Side chains for a minibinder against a class IV adenylate cyclase

A tyrosine on a beta strand lay near the middle of the site studied here, within reach of two binder helices. Around it ran a sheet of aromatic and charged side chains, flanked by helices. The target was a class IV adenylate cyclase from the TACK group of archaea, possibly a single domain of the protein, and the binder was a helical design of 67 residues. All structures and binding outcomes described here were computed, and none was measured.

Target sequence: MIEVELKYRVYNYRGILNRLKDIGAEYVGKEYEVDYYLQHPCRDFKLSDEALRIRVSDSGYFITYKGPRISDRAKTRYEIESKVNDYNLFLELFNRLGFEIYAVIRKTRRIYRYGEIKISLDYVEGLGDFIEVELHARDESHAREVEDTLREFITRLDIDPDKKILKSYLELYLEKHHLR

Starting binder sequence: QDRRDRDDDDEFNLEDFERERELFRQMNEVVDRFLEARARGASREELQRYFEQLERLFREFREVSRR

Predicted starting complex, target first:
């Protein structure tokens, strides 16, 4: 299962909220999220295009591994994710294994759903406002079709689909702070 | 839906927006204090108190409505 995601900057937060309601997207809820990104002691995840994340949110705690991009055409990766009960214990565990926190990314997230499409309207500390739209694909061939679906959806929100951002919040954070 | 008042937006409440952003700052501060305490080797009991503070703020954050 492949997750296809498109990301865009938001310049008119009120406008996007109104547009989502106008097209009939369903409000799911809102979250505060803290993402602790952990660097491997012997591999530079920035260079290998990997990420290990512990997410703390008011809906739960999650450990996520994201592998290198499968294709340069879409923001597509293999993910391994599990919900956990005690995130501080896992921070300690990874620290004892030699991992270290190298980025802490904080955001508020409003979640909407339109059919199978998940929409996240984000305010990210130090980076600003963004919208993410996600849909699952069976394989890489289907992922191209899914991307077209998401681009059409983005147009319905009065957003130029060609202005997509391919970089993750982690990548944007690292660029802003000139970190390894 | 048909009309909106001069200072109000039908889908947007400035007071709720400002409250959400204030709560965001407060939650970020608690996380900062947690990280500082963790770095200095604070007890599990002290770290647990930060979790409890954050949980209270989560509840307040969820209760702020949007209109």
């Amino acid at each position: 299962m492949i997750e296809v995601e498109l990301k865009y900057r938001v310049y008119n937060y009120r406008g996007i909220l109104n547009r989502l309601k106008d097209i009939g997207a369903e409000y799911v809820g809102k979250e505060y999220e803290v993402d602790y990104y952990l660097q491997h002691p012997c591999r530079d995840f920035k260079l290998s295009d990997e990420a290990l994340r512990i997410r703390v949110s008011d809906s739960g705690y999650f450990i996520t591994y994201k592998g290198p991009r499968i294709s340069d055409r879409a923001k597509t990766r293999y993910e391994i994710e599990s919900k956990v009960n005690d995130y501080n214990l896992f921070l300690e565990l990874f620290n004892r294994l030699g991992f270290e926190i190298y980025a802490v990314i904080r955001k508020t997230r409003r979640i909407y759903r339109y059919g199978e499409i998940k929409i996240s309207l984000d305010y990210v500390e130090g980076l600003g406002d963004f919208i993410e739209v996600e849909l699952h694909a069976r394989d890489e061939s289907h992922a191209r079709e899914v991307e077209d679906t998401l681009r059409e959806f983005i147009t319905r929100l009065d957003i130029d689909p060609d202005k997509k951002i391919l970089k993750s919040y982690l990548e944007l954070y690292l660029e802003k702070h000139h970190l390894r | 839906q048909d009309r909106r008042d001069r200072d109000d937006d039908d889908e947007f409440n400035l007071e709720d927006f400002e409250r959400e952003r204030e709560l965001f700052r407060q939650m970020n501060e608690v996380v900062d204090r947690f990280l500082e305490a963790r770095a200095r080797g604070a007890s599990r009991e002290e770290l647990q108190r930060y979790f409890e503070q954050l949980e209270r703020l989560f509840r307040e954050f969820r209760e702020v409505s949007r209109r």

Each variant was made from the best design so far, the incumbent, and compared with it. Swapped residues always belong to the binder.

The first variant had glutamate in place of Phe61, a third-helix residue that lay against the target's Lys30, Glu31, Tyr32 and Thr108. This swap was predicted to leave binding about the same and was not kept. The glutamate touched only Lys30, forming a salt bridge, and the backbone hydrogen bonds to that lysine disappeared. The new charge pair may have offset the lost aromatic packing.

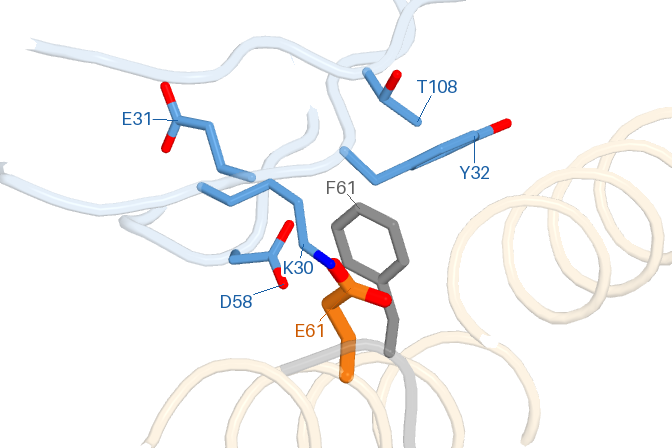
Glutamate in place of Phe61 near target Lys30, Glu31, Tyr32 and Thr108, with the old side chain gray, the new one orange and target residues blue. Here and below, any dashes link polar atoms that lie close in one sampled model; the description keeps to bonds found in a majority of the models.

Tryptophan in place of Phe61 was then combined with serine in place of Asn28. From the second helix, the asparagine hydrogen-bonded to the target's Tyr32 and made a backbone hydrogen bond with its Arg106. The model indicated a far worse binder, with no reliable placement on the target. Serine may have been too short to bridge those partners, or tryptophan too bulky.

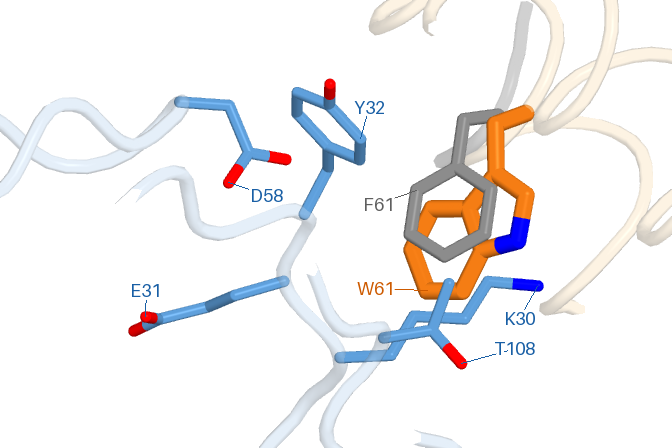
Tryptophan in place of Phe61, overlaid on the earlier pose near target Lys30, Tyr32 and Thr108.

Farther along the second helix came tyrosine in place of Phe34 and phenylalanine in place of Arg38. Phe34 rested on the target's Tyr87, Asn88 and Leu91, while Arg38 hydrogen-bonded to Asn88 and the backbone of Leu91. In this variant the predicted interaction was strengthened, and it became the incumbent. The tyrosine kept the old packing, reached the target's Tyr36 and hydrogen-bonded to Asn88, while the phenylalanine covered Leu91, Glu92 and Asn95. The pair plausibly buried more of this target helix while still satisfying Asn88, though neither swap could be credited alone.

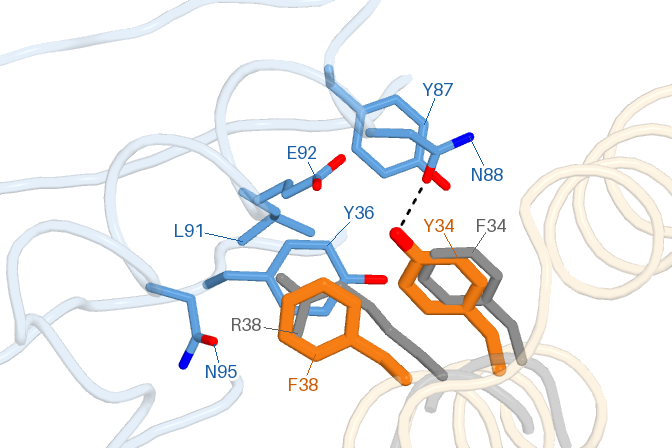
Tyrosine in place of Phe34 and phenylalanine in place of Arg38, with target Tyr36, Tyr87, Asn88, Leu91, Glu92 and Asn95.

Glutamate in place of Asn28 was paired with valine in place of Glu55, which hydrogen-bonded from the third helix to the target's Tyr61. Carrying both, the binder was expected to attach far less firmly, and no dependable complex emerged. Glutamate lacks asparagine's side-chain hydrogen-bond donor and valine has no polar group, so either could have left a partner unsatisfied.

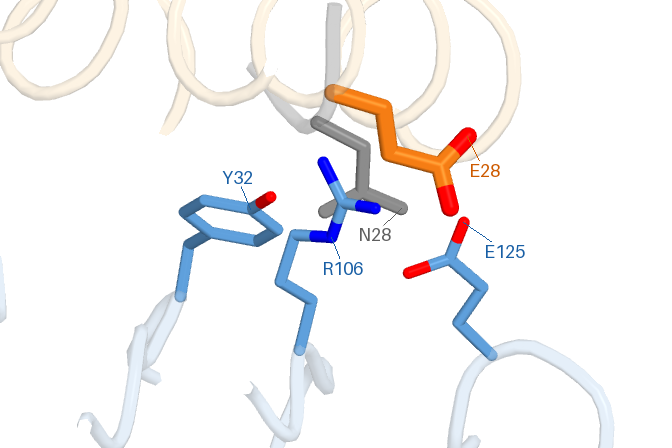
Glutamate in place of Asn28, with target Tyr32, Arg106 and Glu125.

Another variant had glycine in place of Leu54, which only grazed the target's Tyr32 and Val56 from the third helix. Relative to the incumbent, this was computed to be roughly neutral, and leucine stayed. Glycine made no lasting contact, and two neighboring packing contacts lapsed. The leucine apparently contributed little.

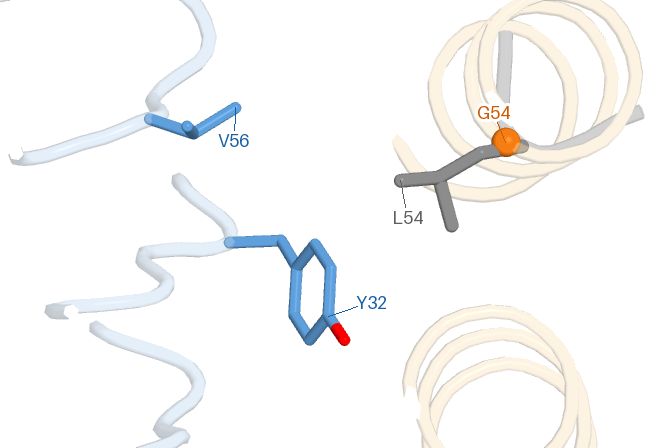
Glycine in place of Leu54, with target Tyr32 and Val56.

Asparagine in place of Leu14 altered an early second-helix position with no persistent target contact. The swap left predicted binding essentially alone and was set aside. The asparagine merely brushed the target's Arg14, consistent with a peripheral position.

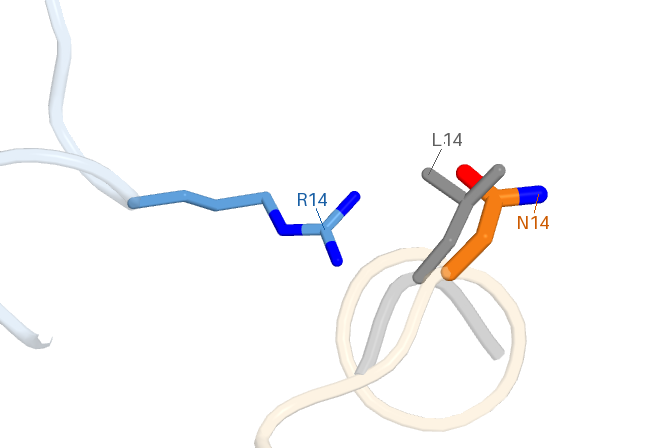
Asparagine in place of Leu14, with target Arg14.

Threonine in place of Asp10 accompanied isoleucine in place of Glu20. Asp10, in the first helix, made a backbone hydrogen bond with the target's Lys21, and Glu20, in the second, formed salt bridges with its Lys30 and Arg110. The prediction was of a much poorer binder, whose position could not be settled. Removing an acid from between two basic residues was a plausible cause, although threonine may have contributed.

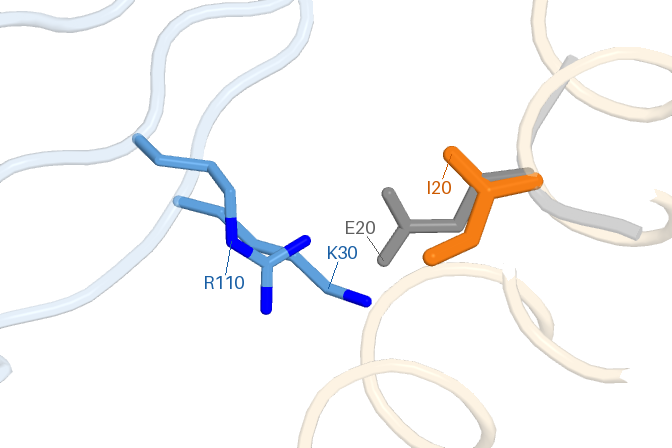
Isoleucine in place of Glu20, overlaid on the earlier pose near target Lys30 and Arg110.

Glutamine in place of Glu20 was next joined by methionine in place of Phe24, whose ring sat among the target's Tyr32, Arg106, Lys107, Thr108, Tyr123 and Glu125. Here the modelled interaction was greatly weakened, leaving no trustworthy pose. Glutamine removed the charge, and flexible methionine may have filled the ring's broad seat poorly.

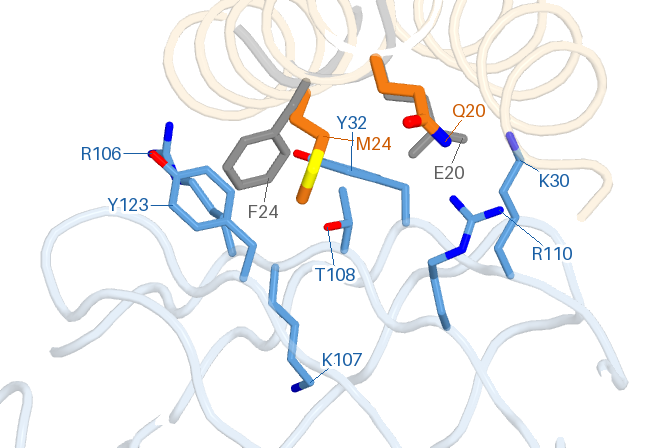
Methionine in place of Phe24 and glutamine in place of Glu20, overlaid on the earlier pose near target Lys30, Tyr32, Arg106, Arg110 and Tyr123.

Proline in place of Asn28 came with leucine in place of Arg21, a second-helix residue that lay on the target's Tyr123 and formed a salt bridge with Asp129. With these swaps the binder was predicted to hold far less firmly, and it found no convincing position. Proline tends to disrupt helices and leucine cannot pair with aspartate, so both were suspect.

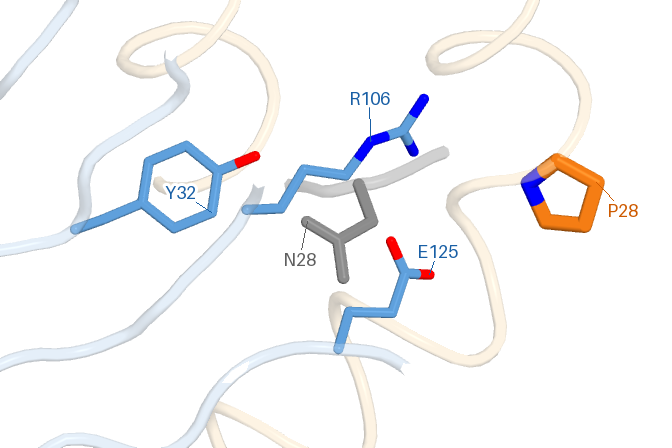
Proline in place of Asn28, overlaid on the earlier pose near target Tyr32, Arg106 and Glu125.

Tyrosine in place of Glu20 was combined with glutamine in place of Glu11, a loop residue touching the target's Asn18. The combination was computed to be strongly detrimental. The tyrosine lay against the target's Lys30 and hydrogen-bonded to Thr108, but both salt bridges were gone. The glutamine had no stable partner, and binder Phe17 lost the target's Tyr13. The ring's contacts apparently could not replace the charge pairs.

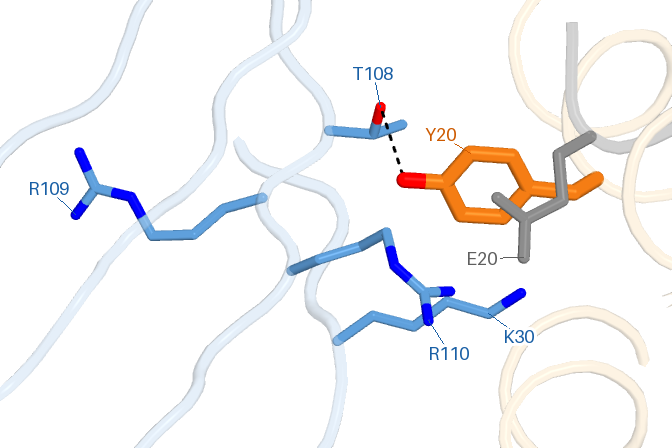
Tyrosine in place of Glu20, with target Lys30, Thr108 and Arg110.

Glutamine in place of Glu11 was then tried alone, at the same contact with target Asn18. It had little effect on predicted binding and was not retained. The glutamine just reached the target's Lys21. This tolerance implicated the swap at Glu20 in the preceding loss.

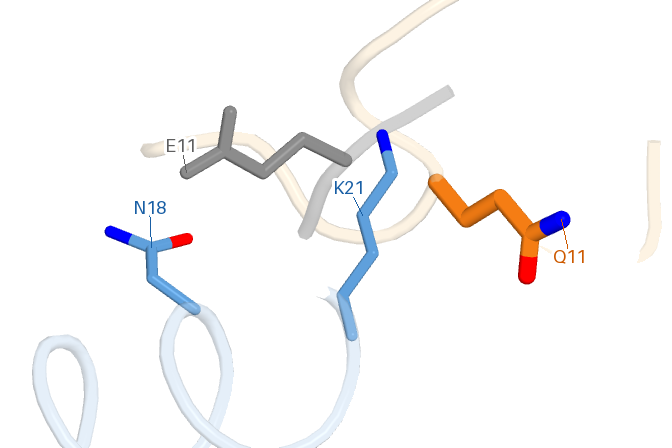
Glutamine in place of Glu11, with target Asn18 and Lys21.

Isoleucine in place of Val31 enlarged a second-helix side chain that met the target's Tyr32, Val34 and Tyr36. By the model this was a neutral change, so valine remained. Isoleucine packed only against target Val34, suggesting that the extra carbon found no useful space.

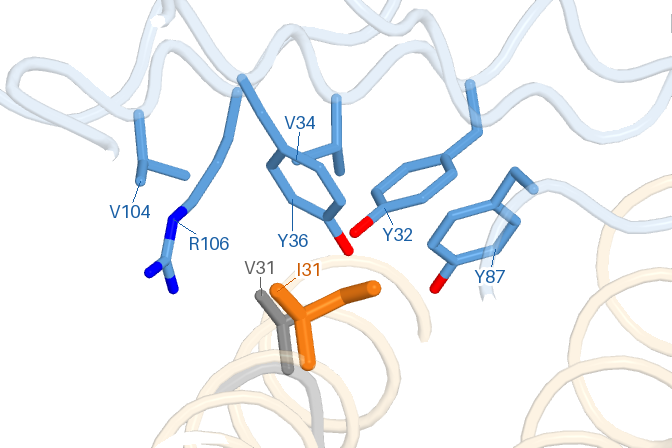
Isoleucine in place of Val31, with target Tyr32, Val34 and Tyr36.

In the third helix, arginine in place of Phe51 replaced a ring resting on the target's Tyr61 and Tyr87. The predicted interaction grew stronger, and this variant became the incumbent. Arginine still packed on both tyrosines, while adding hydrogen bonds to Tyr61 and the backbone of Asn85 and a salt bridge to Asp86. Its long stem and charged tip seemed to suit an aromatic patch with an acidic rim.

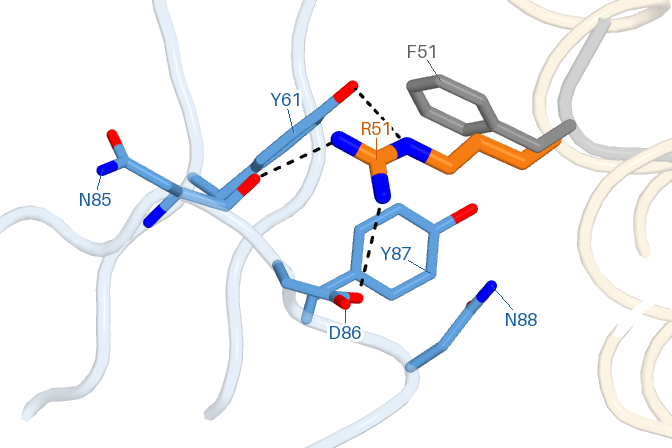
Arginine in place of Phe51, with target Tyr61, Asn85, Asp86 and Tyr87.

Isoleucine in place of Arg21 and lysine in place of Asn28 revisited the links to the target's Asp129, Tyr32 and Arg106. So altered, the binder was expected to attach much more weakly, and its pose was unresolved. Isoleucine could not keep the salt bridge, and lysine would have brought positive charge near Arg106. Every replacement of Asn28 had accompanied a large predicted loss, but none had been tested alone.

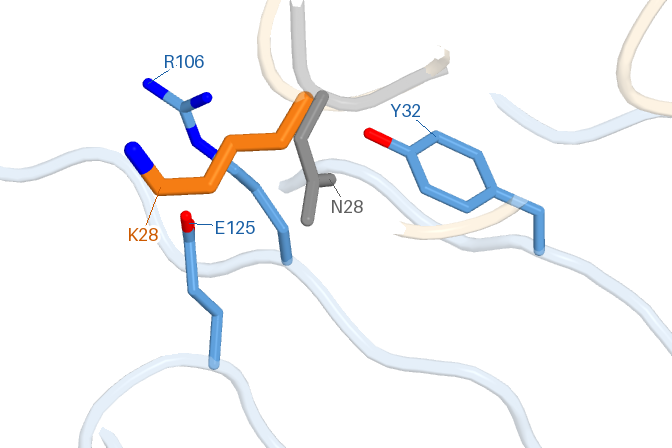
Lysine in place of Asn28, overlaid on the earlier pose near target Tyr32, Arg106 and Glu125.

Methionine in place of Phe58 was paired with glutamine in place of Arg62, both in the third helix. Phe58 covered the target's Tyr32, Val56, Ser57 and Asp58, and Arg62 formed a salt bridge with that aspartate. The pair was predicted to benefit binding and was carried forward. Methionine kept all that packing except Val56, while glutamine hydrogen-bonded to both Asp58 and the backbone of target Lys30. Binder Leu54 settled against target Tyr32, although Glu20 lost its bridge to Arg110. The slimmer side chains may have seated the helix better, but their contributions were not separated.

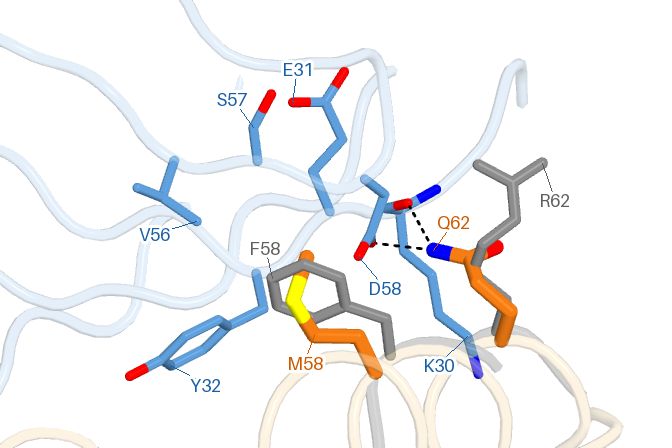
Methionine in place of Phe58 and glutamine in place of Arg62, with target Lys30, Tyr32, Ser57 and Asp58.

Tyrosine in place of Phe12 added a hydroxyl to a loop residue lying on the target's Tyr13, Arg14 and Leu17. Computed binding hardly moved, and phenylalanine was kept. The tyrosine touched target Leu17 and Arg110, and Glu20 regained its bridge to Arg110, but Arg51 lost the target's Tyr61. Gains and losses probably balanced.

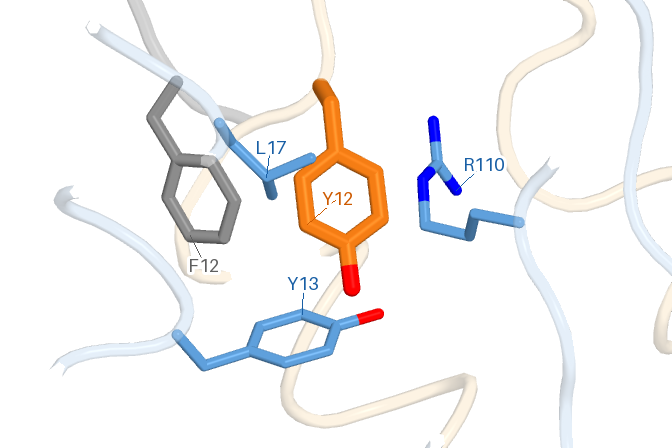
Tyrosine in place of Phe12, with the old binder overlaid on the new pose near target Tyr13, Leu17 and Arg110.

Alanine in place of Arg25 shortened a second-helix residue with no regular target partner. The model suggested an equivalent binder, and the incumbent stood. Alanine likewise made no sustained contact, as befitted a position outside the interface.

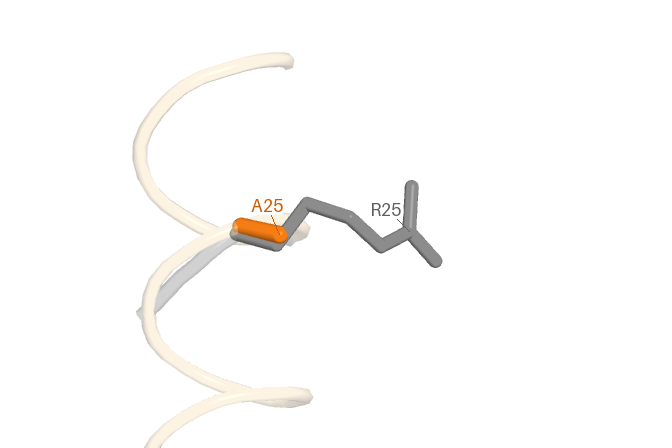
Alanine in place of Arg25, with no target residue close enough to be drawn.

Glutamine in place of Glu20 returned alongside leucine in place of Tyr34. The glutamate now paired only with the target's Lys30, and the tyrosine packed on Tyr87, Asn88 and Leu91 while hydrogen-bonding to Asn88. The predicted interaction was weakened, and the variant was dropped. Glutamine touched Lys30 without a salt bridge, and leucine only skimmed the target's Tyr36, Tyr87 and Asn88. Either loss could have mattered. That a pose survived hinted that methionine at position 24 had contributed to the earlier collapse, although the incumbent had since changed.

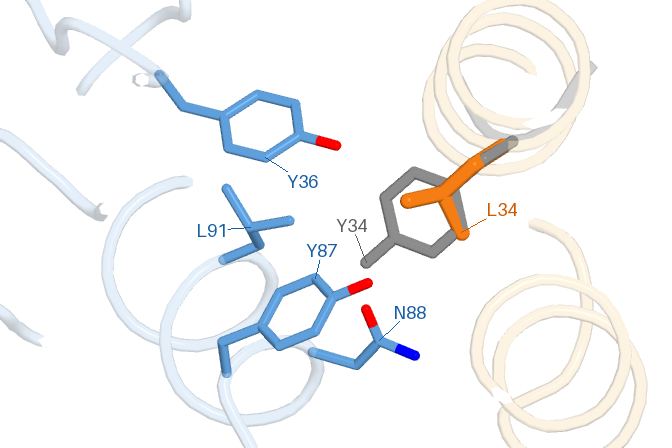
Leucine in place of Tyr34, with target Tyr36, Tyr87, Asn88 and Leu91.

The best design overall carried Tyr34, Phe38, Arg51, Met58 and Gln62. It was predicted to bind far better than the starting design, with a confidently modelled interface.

Final binder sequence: QDRRDRDDDDEFNLEDFERERELFRQMNEVVDRYLEAFARGASREELQRYREQLERLMREFQEVSRR

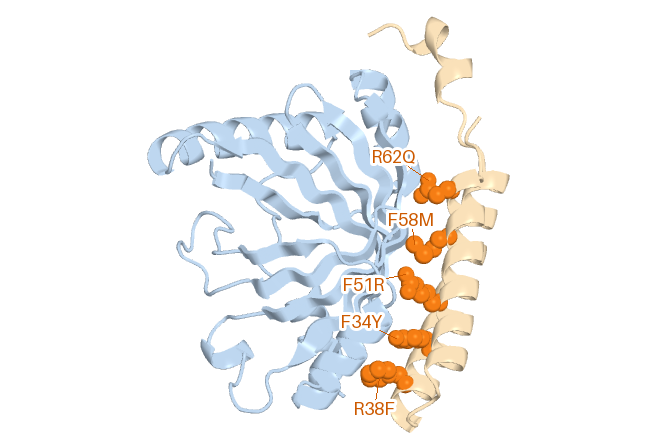
The final complex, with the target pale blue, the binder pale orange and side chains differing from the start as orange spheres.

Taken together, the predictions favored a second helix that presented an acid at position 20 to the target's Lys30, arginine at 21 to Asp129, phenylalanine at 24 to the sheet around Tyr32 and Thr108, and asparagine at 28 to Tyr32 and Arg106. They argued for avoiding neutral residues at 20, aliphatic residues at 21 and any replacement of Phe24 or Asn28, although all this evidence came from paired swaps.

Beyond that core, the predictions favored aromatic side chains at binder positions 34 and 38 against the target helix bearing Asn88 and Leu91, with a hydroxyl at 34. In the third helix they favored arginine at 51 beside the target's Tyr61, Tyr87 and Asp86, the only gain traced to a single swap, and methionine at 58 together with glutamine at 62 near the target's Asp58. The swaps tried singly at binder positions 11, 12, 14, 25, 31, 54 and 61 were tolerated but brought no predicted advantage.